User: Which surface of the target, a putative quinol monooxygenase from the Klebsiella/Raoultella group, does this antibody Fv cover?

Target: MGMHVDLLVTLQPREDRVSELHESLLQLREASLAEPGCIDYRLGRAQSPCQKFYLSERWANEQALEKHEGMLHFIEGVQRIEACCLSVEIQKLVWSE

Starting antibody: VH: EVKLLESGPGLVQPSQTLSLTCTVSGFSLSIYIDSWVRQPPGKGLEWIAAIDDDDNTAYNSALKSRLSINRDTSKSQVFLKMNSLQTEDTAIYFCTRRETYLGESYWGPGTMVTVSS VL: DIQMTQSPPSLSASLGDKVTITCQASQDIGYYLAWYQQKPGKAPRQLIRYAFLLNLGTPSRFSGSGSGRDFSFSISNVASEDIASYYCLQFHSKWTFGAGTKLEIK

This is the structural model for those sequences.
Amino acid sequence: MGMHVDLLVTLQPREDRVSELHESLLQLREASLAEPGCIDYRLGRAQSPCQKFYLSERWANEQALEKHEGMLHFIEGVQRIEACCLSVEIQKLVWSE
Amino acid sequence: EVKLLESGPGLVQPSQTLSLTCTVSGFSLSIYIDSWVRQPPGKGLEWIAAIDDDDNTAYNSALKSRLSINRDTSKSQVFLKMNSLQTEDTAIYFCTRRETYLGESYWGPGTMVTVSS
Amino acid sequence: DIQMTQSPPSLSASLGDKVTITCQASQDIGYYLAWYQQKPGKAPRQLIRYAFLLNLGTPSRFSGSGSGRDFSFSISNVASEDIASYYCLQFHSKWTFGAGTKLEIK
């Protein structure tokens, strides 16, 4: 039974914090991919002139995501994201196909 | 902005069943845990029960035999049922949502439930 | 279930003081601890989550620290609007609130 948790995170950076956000998200991705429960963790940057960033995440189950949310790298990542972003949206998805 | 609003009977008699409804409105992340928390007059906060966006439930062990939590996602509502009410169940009952990814917490204003003959 | 021991049960401070409230968990809860403020007649308001992460709108004079079993919450430069009860909450396994700390201003 597939009980994956799929997330799409949309991040609107502050104008003067784009590079800082990018570096923070790369670090967060690296640490997140090392977690046994992380199936996929992709970072995308919108093509010019849009400044948005996107995370596409797949977690093995809800317990894996809950464990991720308690990791120091995640909590510190949230802190940096809040400092660097005007807005963050998070959607739980069901992918077609 | 997420808003929560509790509704309930106000006054109930001992041995009856309490039924509470929490209505959630506004934009909310799709990963969350909703809880009921109560507070007797002049006392501290006591967690009662929770239900998440996948319908997993958890209950306060001391109260579990009397509790049931359910939700209706089509109406954005969470329900609490508590059987066999006693006077010590008199409290303000709050519903609260924690969006689990970012950890933000939203609370309703609470609804007073008085258990008295 | 996880027990939370919160100290002190009450405290009195002068404007501008620094105050510290502690919570101890009966087992390791990692960073799964939040701090709440409740003013009389109001719903609780979460100030800090994940032990140290300030919620949006929380003044920077509030801080949290700790991990595992021992946690601290501090208010620097106490102001009159800080009159409230404060509660820790563990959310590692189910939820457990501390007994609360009532802050009064002299």

Model: It covers a helical stretch from Glu62 to Glu82 and neighbouring strands bearing Leu7, Glu57, Ile90 and Lys92. All structures and binding effects here are computed predictions, not experimental findings. Numbering is sequential along each chain; antibody residues are marked heavy or light, and the rest are the target's. Each mutant is compared with the template, the best design so far.

User: Heavy Ile31 in CDR-H1 touches Leu7 and Lys92; light Tyr32 in CDR-L1 hydrogen-bonds to the Glu66 and Gly70 backbone. Estimate whether heavy Ile31Leu with light Tyr32Asp improves, impairs or maintains binding.

Model: It likely impairs it greatly, and no reliable pose emerges. The acidic helix may repel aspartate, though this mutant cannot separate the swaps.

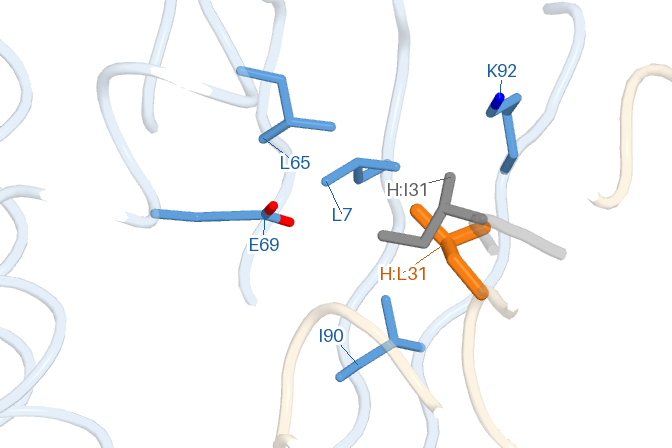
Heavy Ile31Leu near Leu7 and Lys92, with the old side chain gray, the new one orange and target residues blue. Here and below, any dashes link polar atoms that lie close in one sampled model; a bond that most other predictions lack is treated as absent in the text.

User: Classify heavy Ile31Leu alone: is predicted binding increased, decreased or unchanged?

Model: Increased, so this becomes the template. Leucine touches the same residues, perhaps with a better-fitting shape. That implicates light Tyr32Asp in the earlier loss.

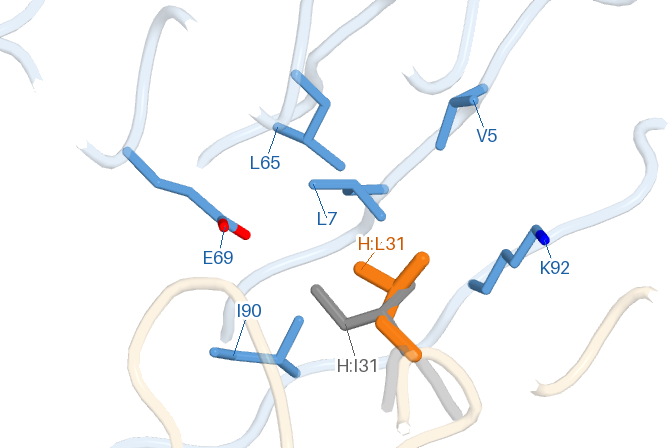
Heavy Ile31Leu beside Leu7, Ile90 and Lys92.

User: In CDR-H3, heavy Tyr101 bonds to Glu57 amid Leu7, Phe74 and Ile90, while heavy Leu102 meets Phe74, Val78 and Ile90. True or false: Tyr101Thr with Leu102Ile changes predicted binding very little.

Model: False; it deteriorates sharply. Isoleucine keeps hydrophobic contacts, but threonine bonds to Glu69 and loses Leu7 and Glu57, probably leaving the pocket underfilled.

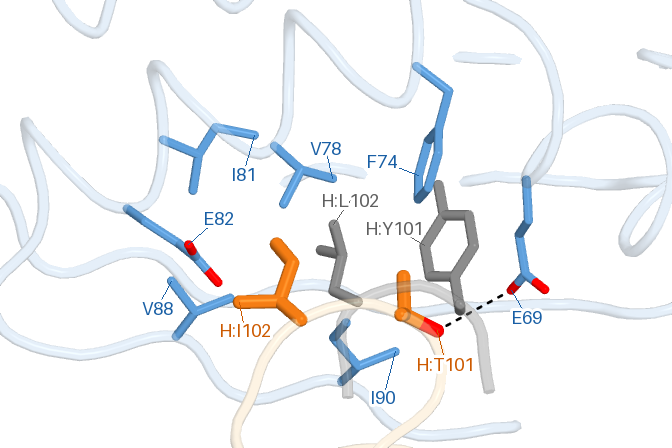
Heavy Tyr101Thr and Leu102Ile near Glu69, Phe74 and Ile90.

User: Heavy Leu29 grazes Ile90; light His92 in CDR-L3 has no lasting contact. Does heavy Leu29Asn with light His92Tyr gain or lose affinity?

Model: It gains predicted affinity, and both swaps are kept. Heavy Asn29 and Ser30 now hydrogen-bond to the Ile90 backbone, plausibly securing the loop against the strand. The new tyrosine makes no steady contact, though it could contribute indirectly.

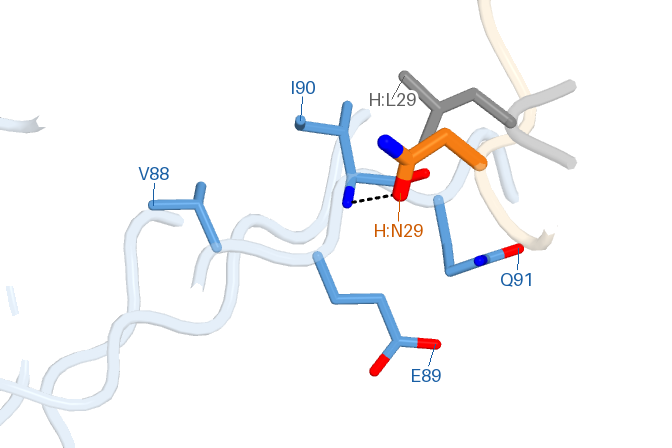
Heavy Leu29Asn beside Glu89, Ile90 and Gln91.

User: Light Tyr50 in CDR-L2 rests on Ile75. Estimate the effect of Tyr50Ala.

Model: It likely impairs binding. Alanine still touches Ile75, but heavy Tyr101 shifts and heavy Asn56 loses its Glu62 bond, suggesting the ring braces the wider interface.

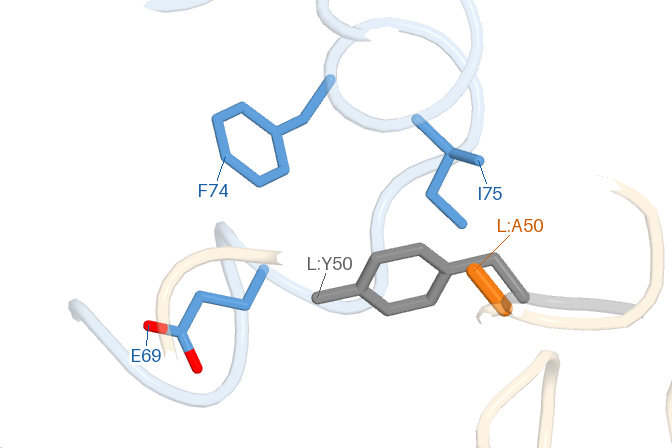
Light Tyr50Ala near Phe74 and Ile75.

User: Heavy Ser30 bonds to Ile90, Gln91 and Lys92. Heavy Asp54 in CDR-H2 pairs with Lys92 but sits near Glu62, and heavy Glu104 in CDR-H3 faces Glu82. Classify Ser30Thr, Asp54Ser and Glu104Arg together.

Model: Predicted binding is about unchanged, so the template stays. Threonine keeps the backbone bonds, serine bonds to Lys92, and arginine hardly reaches Glu82. Reduced repulsion may offset the lost salt bridge.

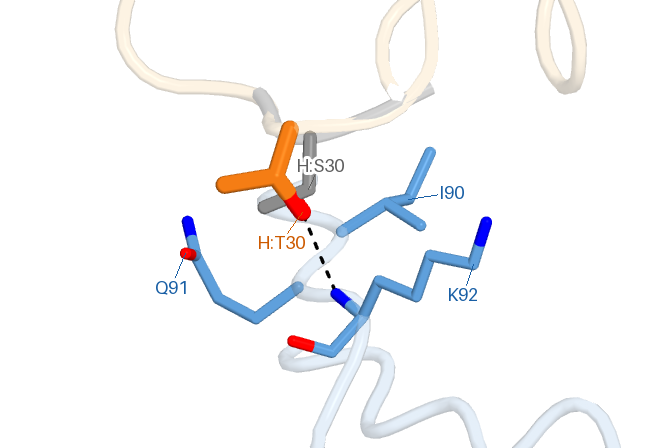
Heavy Ser30Thr beside Ile90, Gln91 and Lys92.

User: Light framework Arg49 forms a salt bridge with Glu82, light Tyr50 meets Ile75, and light Leu56 brushes Glu82. True or false: Arg49Ala, Tyr50Asn and Leu56Asn together matter little.

Model: False; predicted binding deteriorates severely, with no dependable pose. Removing both a salt bridge and a ring may undermine the light chain's hold.

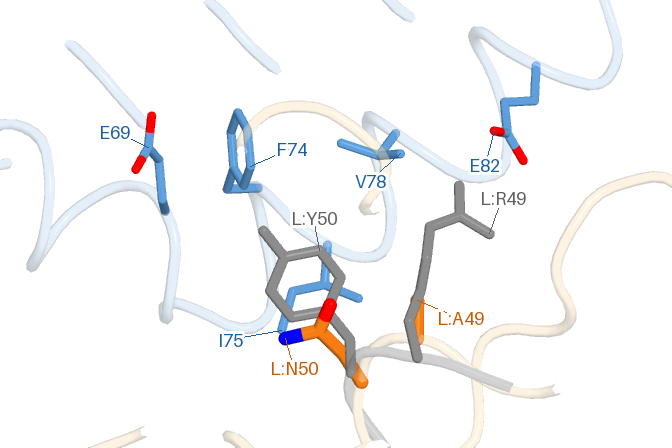
Light Tyr50Asn and Arg49Ala, overlaid on the template's pose, near Ile75 and Glu82.

User: Heavy Ser30 bonds along the strand, heavy Leu31 contacts Leu7, Leu65, Ile90 and Lys92, and light Tyr32 bonds to the helix backbone. Do heavy Ser30Arg, heavy Leu31Ile and light Tyr32Arg gain or lose affinity?

Model: The mutant loses predicted affinity. Isoleucine retains only Lys92, heavy Arg30 drops the Gln91 and Lys92 bonds, and light Arg32 holds Glu66 but not Gly70. Any of these could contribute.

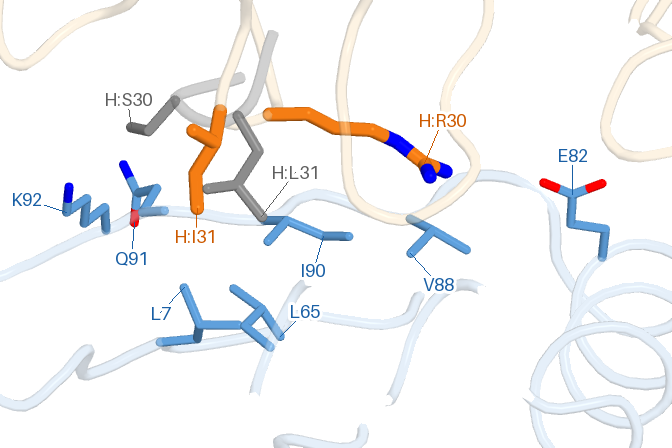
Heavy Leu31Ile and Ser30Arg near Leu7, Ile90 and Lys92.

User: Heavy Asp54 lies between Glu62 and Lys92, and heavy Glu104 near Glu82. Estimate the effect of Asp54Gln with Glu104Tyr.

Model: It likely maintains binding, and the template stands. Tyrosine bonds to Glu82, while glutamine touches Glu62 and gives up Lys92, perhaps an even trade.

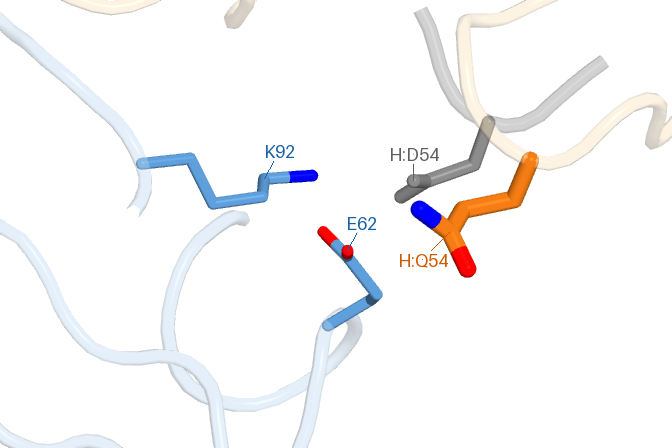
Heavy Asp54Gln near Glu62 and Lys92.

User: Heavy Leu102 sits against Val88 and Ile90, and light Tyr50 against Ile75. Classify heavy Leu102Phe with light Tyr50Phe.

Model: Predicted binding is decreased. Both rings reach more residues, yet heavy Ser30 and Leu31 lose their hold on Ile90. Extra bulk may displace CDR-H1, or the missing hydroxyl may matter.

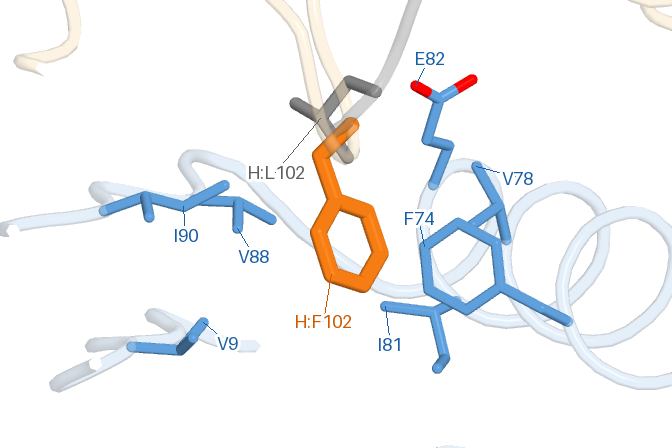
Heavy Leu102Phe among Phe74, Val78, Val88 and Ile90.

User: Heavy Asp54 pairs with Lys92 beside Glu62; heavy Asp55 and light Gly30 make no stable contact. True or false: heavy Asp54Ser, heavy Asp55Gly and light Gly30Val change little.

Model: False; predicted binding improves, and all three enter the template. Serine bonds to both Glu62 and Lys92, valine brushes Gly70, and glycine touches nothing. Shedding negative charge near Glu62 may help, but Asp54Ser also appeared in a neutral mutant, so it cannot take sole credit.

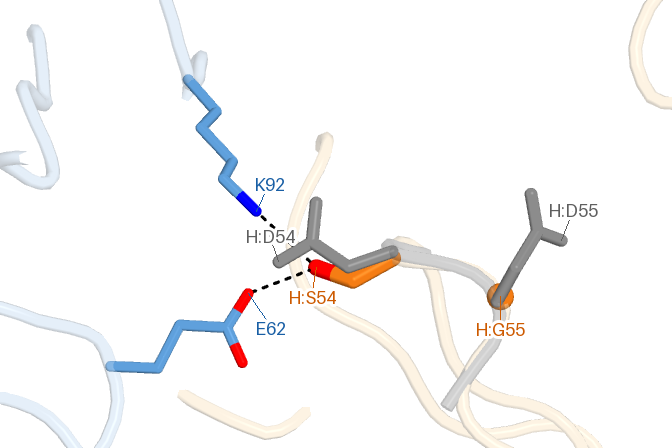
Heavy Asp54Ser and Asp55Gly near Glu62 and Lys92.

User: Heavy Leu31 contacts Leu7, Ile90 and Lys92; light Tyr32 bonds to Glu66 and Gly70. Does heavy Leu31Asn with light Tyr32Asp gain or lose affinity?

Model: It loses much predicted affinity. Asparagine keeps only Ile90, and aspartate scarcely meets Gly70. Both seem ill-suited, one to a hydrophobic patch and the other to an acidic helix.

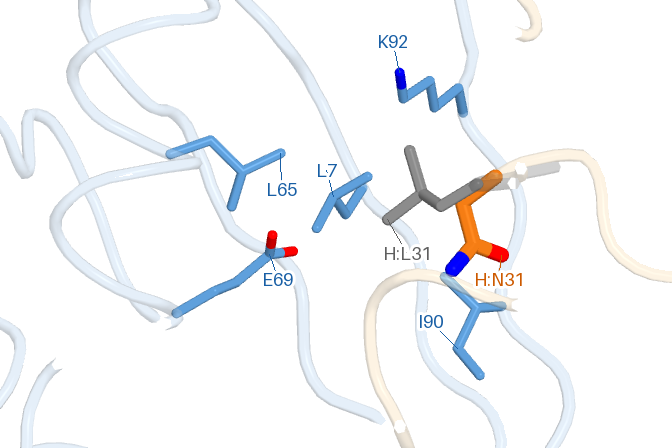
Heavy Leu31Asn near Leu7, Ile90 and Lys92.

User: Alongside those same residues, light Tyr31 leans on Ile75. Estimate the effect of heavy Leu31Gln with light Tyr31Val and Tyr32Phe.

Model: It likely impairs binding greatly. Glutamine bonds to Glu69 but leaves Leu7 and Ile90, valine only skims Ile75, and phenylalanine stays on Gly70. Lost hydrophobic packing is a plausible cause.

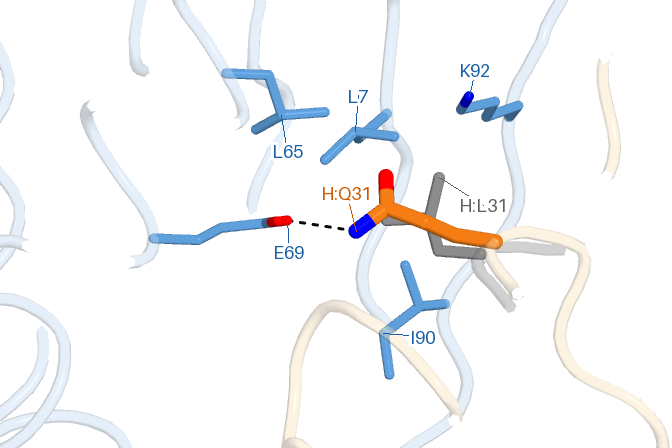
Heavy Leu31Gln near Leu7, Glu69 and Lys92.

User: Heavy Tyr101 bonds to Glu57, light Tyr50 covers Phe74 and Ile75, and light Leu53 meets Val78 and Gln79. Classify heavy Tyr101Phe with light Tyr50Trp and Leu53Ile.

Model: Predicted binding is greatly decreased, with no trustworthy pose. Phenylalanine lacks the hydroxyl for Glu57 and tryptophan may crowd the helix, but no swap is isolated.

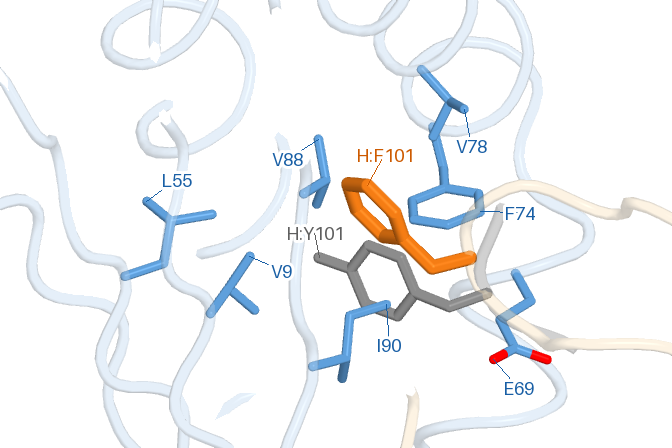
Heavy Tyr101Phe near Val9, Phe74 and Ile90.

User: True or false: light Tyr50His, at that contact with Phe74 and Ile75, changes little.

Model: False; predicted binding deteriorates sharply. Histidine keeps Ile75 but loses Phe74, and its polar ring probably suits this hydrophobic surface poorly. The contacts don't explain why it costs more than alanine did.

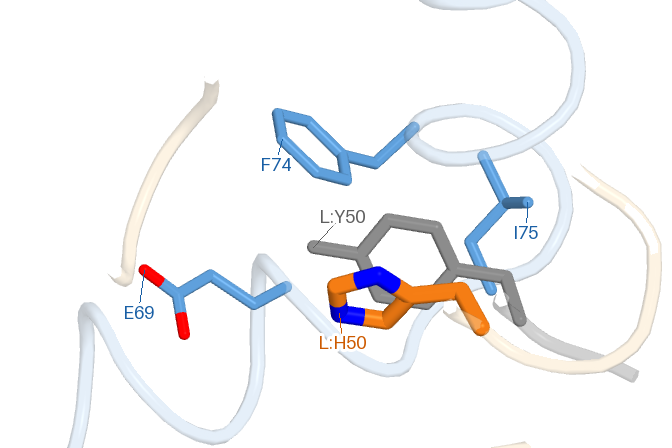
Light Tyr50His near Phe74 and Ile75.

User: Heavy Ser28 and light Asn55 lack steady contacts; light Tyr32 bonds to Glu66 and Gly70. Do heavy Ser28Thr, light Tyr32Phe and light Asn55Ser gain or lose affinity?

Model: The mutant gains predicted affinity and becomes the template. Threonine's backbone bonds to Gln91, phenylalanine lies against Glu69 and Gly70, and serine makes no contact. Credit is uncertain, but that tyrosine's hydroxyl appears dispensable.

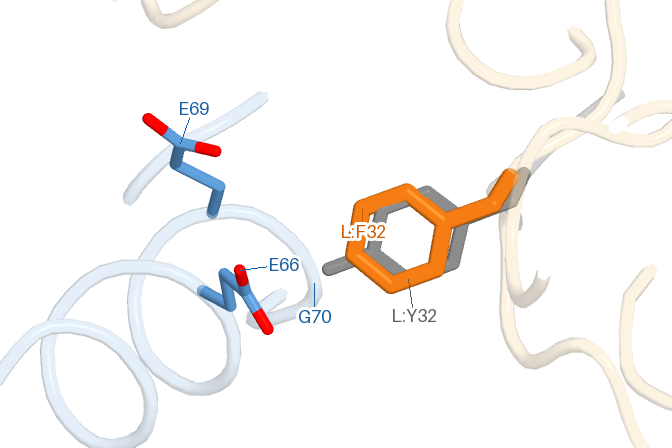
Light Tyr32Phe beside Glu66, Glu69 and Gly70.

User: Heavy Thr100 grazes Glu69; light Leu53 spans Ile75, Val78 and Gln79. Estimate the effect of heavy Thr100Tyr with light Leu53Val.

Model: It likely impairs binding. Tyrosine adds contacts with Leu65 and Phe74, but valine retains only Gln79 and heavy Leu102 leaves Ile90. Those losses may outweigh the addition.

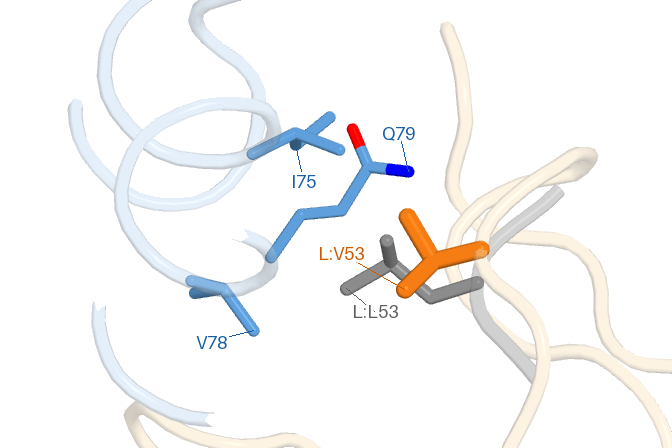
Light Leu53Val near Ile75, Val78 and Gln79.

User: Heavy Leu102 touches Val78, Val88 and Ile90, heavy Glu104 faces Glu82, and light Phe32 covers Glu69 and Gly70. Classify heavy Leu102Arg, heavy Glu104His and light Phe32Asn together.

Model: Predicted binding is decreased. Arginine forms a salt bridge with Glu82 but loses Val78, histidine and asparagine make only glancing contact, and heavy Tyr101 loosens. The charge pair apparently cannot replace the packing.

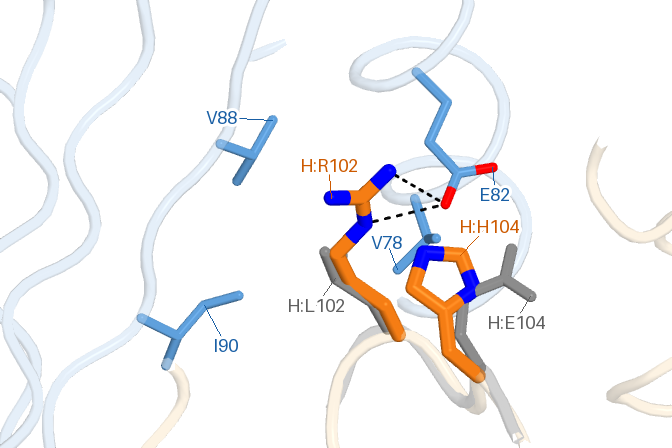
Heavy Leu102Arg and Glu104His near Val78, Glu82 and Ile90.

User: Which design is best overall, and what does this target want?

Model: The best carries heavy Ser28Thr, Leu29Asn, Ile31Leu, Asp54Ser and Asp55Gly with light Gly30Val, Tyr32Phe, Asn55Ser and His92Tyr. It is predicted to bind far better than the start, with a confidently modelled interface.

Final antibody: VH: EVKLLESGPGLVQPSQTLSLTCTVSGFTNSLYIDSWVRQPPGKGLEWIAAIDDSGNTAYNSALKSRLSINRDTSKSQVFLKMNSLQTEDTAIYFCTRRETYLGESYWGPGTMVTVSS VL: DIQMTQSPPSLSASLGDKVTITCQASQDIVYFLAWYQQKPGKAPRQLIRYAFLLSLGTPSRFSGSGSGRDFSFSISNVASEDIASYYCLQFYSKWTFGAGTKLEIK

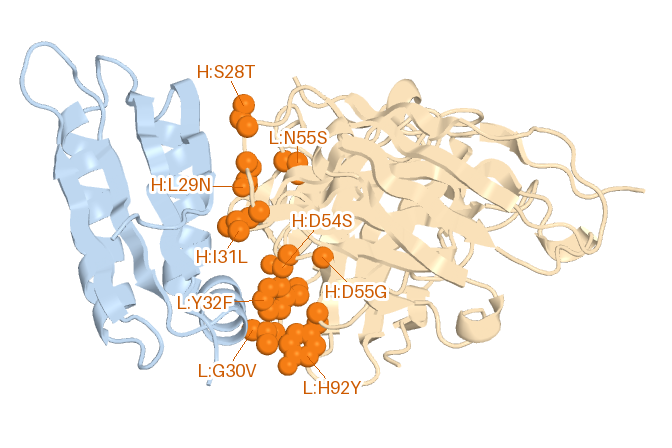
The final complex, with the target pale blue, the antibody pale orange and side chains that differ from the start as orange spheres.

The predictions favor a hydrophobic centre: heavy Tyr101 filling the pocket and bonding to Glu57, with leucines at heavy 31 and 102 flanking Ile90. Along the helix they favor tyrosine at light 50, an aromatic ring at light 32 and leucine at light 53. Around the rim, they favor CDR-H1 backbone bonds to the Ile90–Lys92 strand, a small polar residue at heavy 54, and light Arg49 opposite Glu82, while heavy 104 tolerates variety.

They disfavor aspartate at light 32, polar replacements for the central leucines, and every substitute tried for light Tyr50. Most swaps were made in groups, so the evidence is firmest for heavy Leu31 and light Tyr50.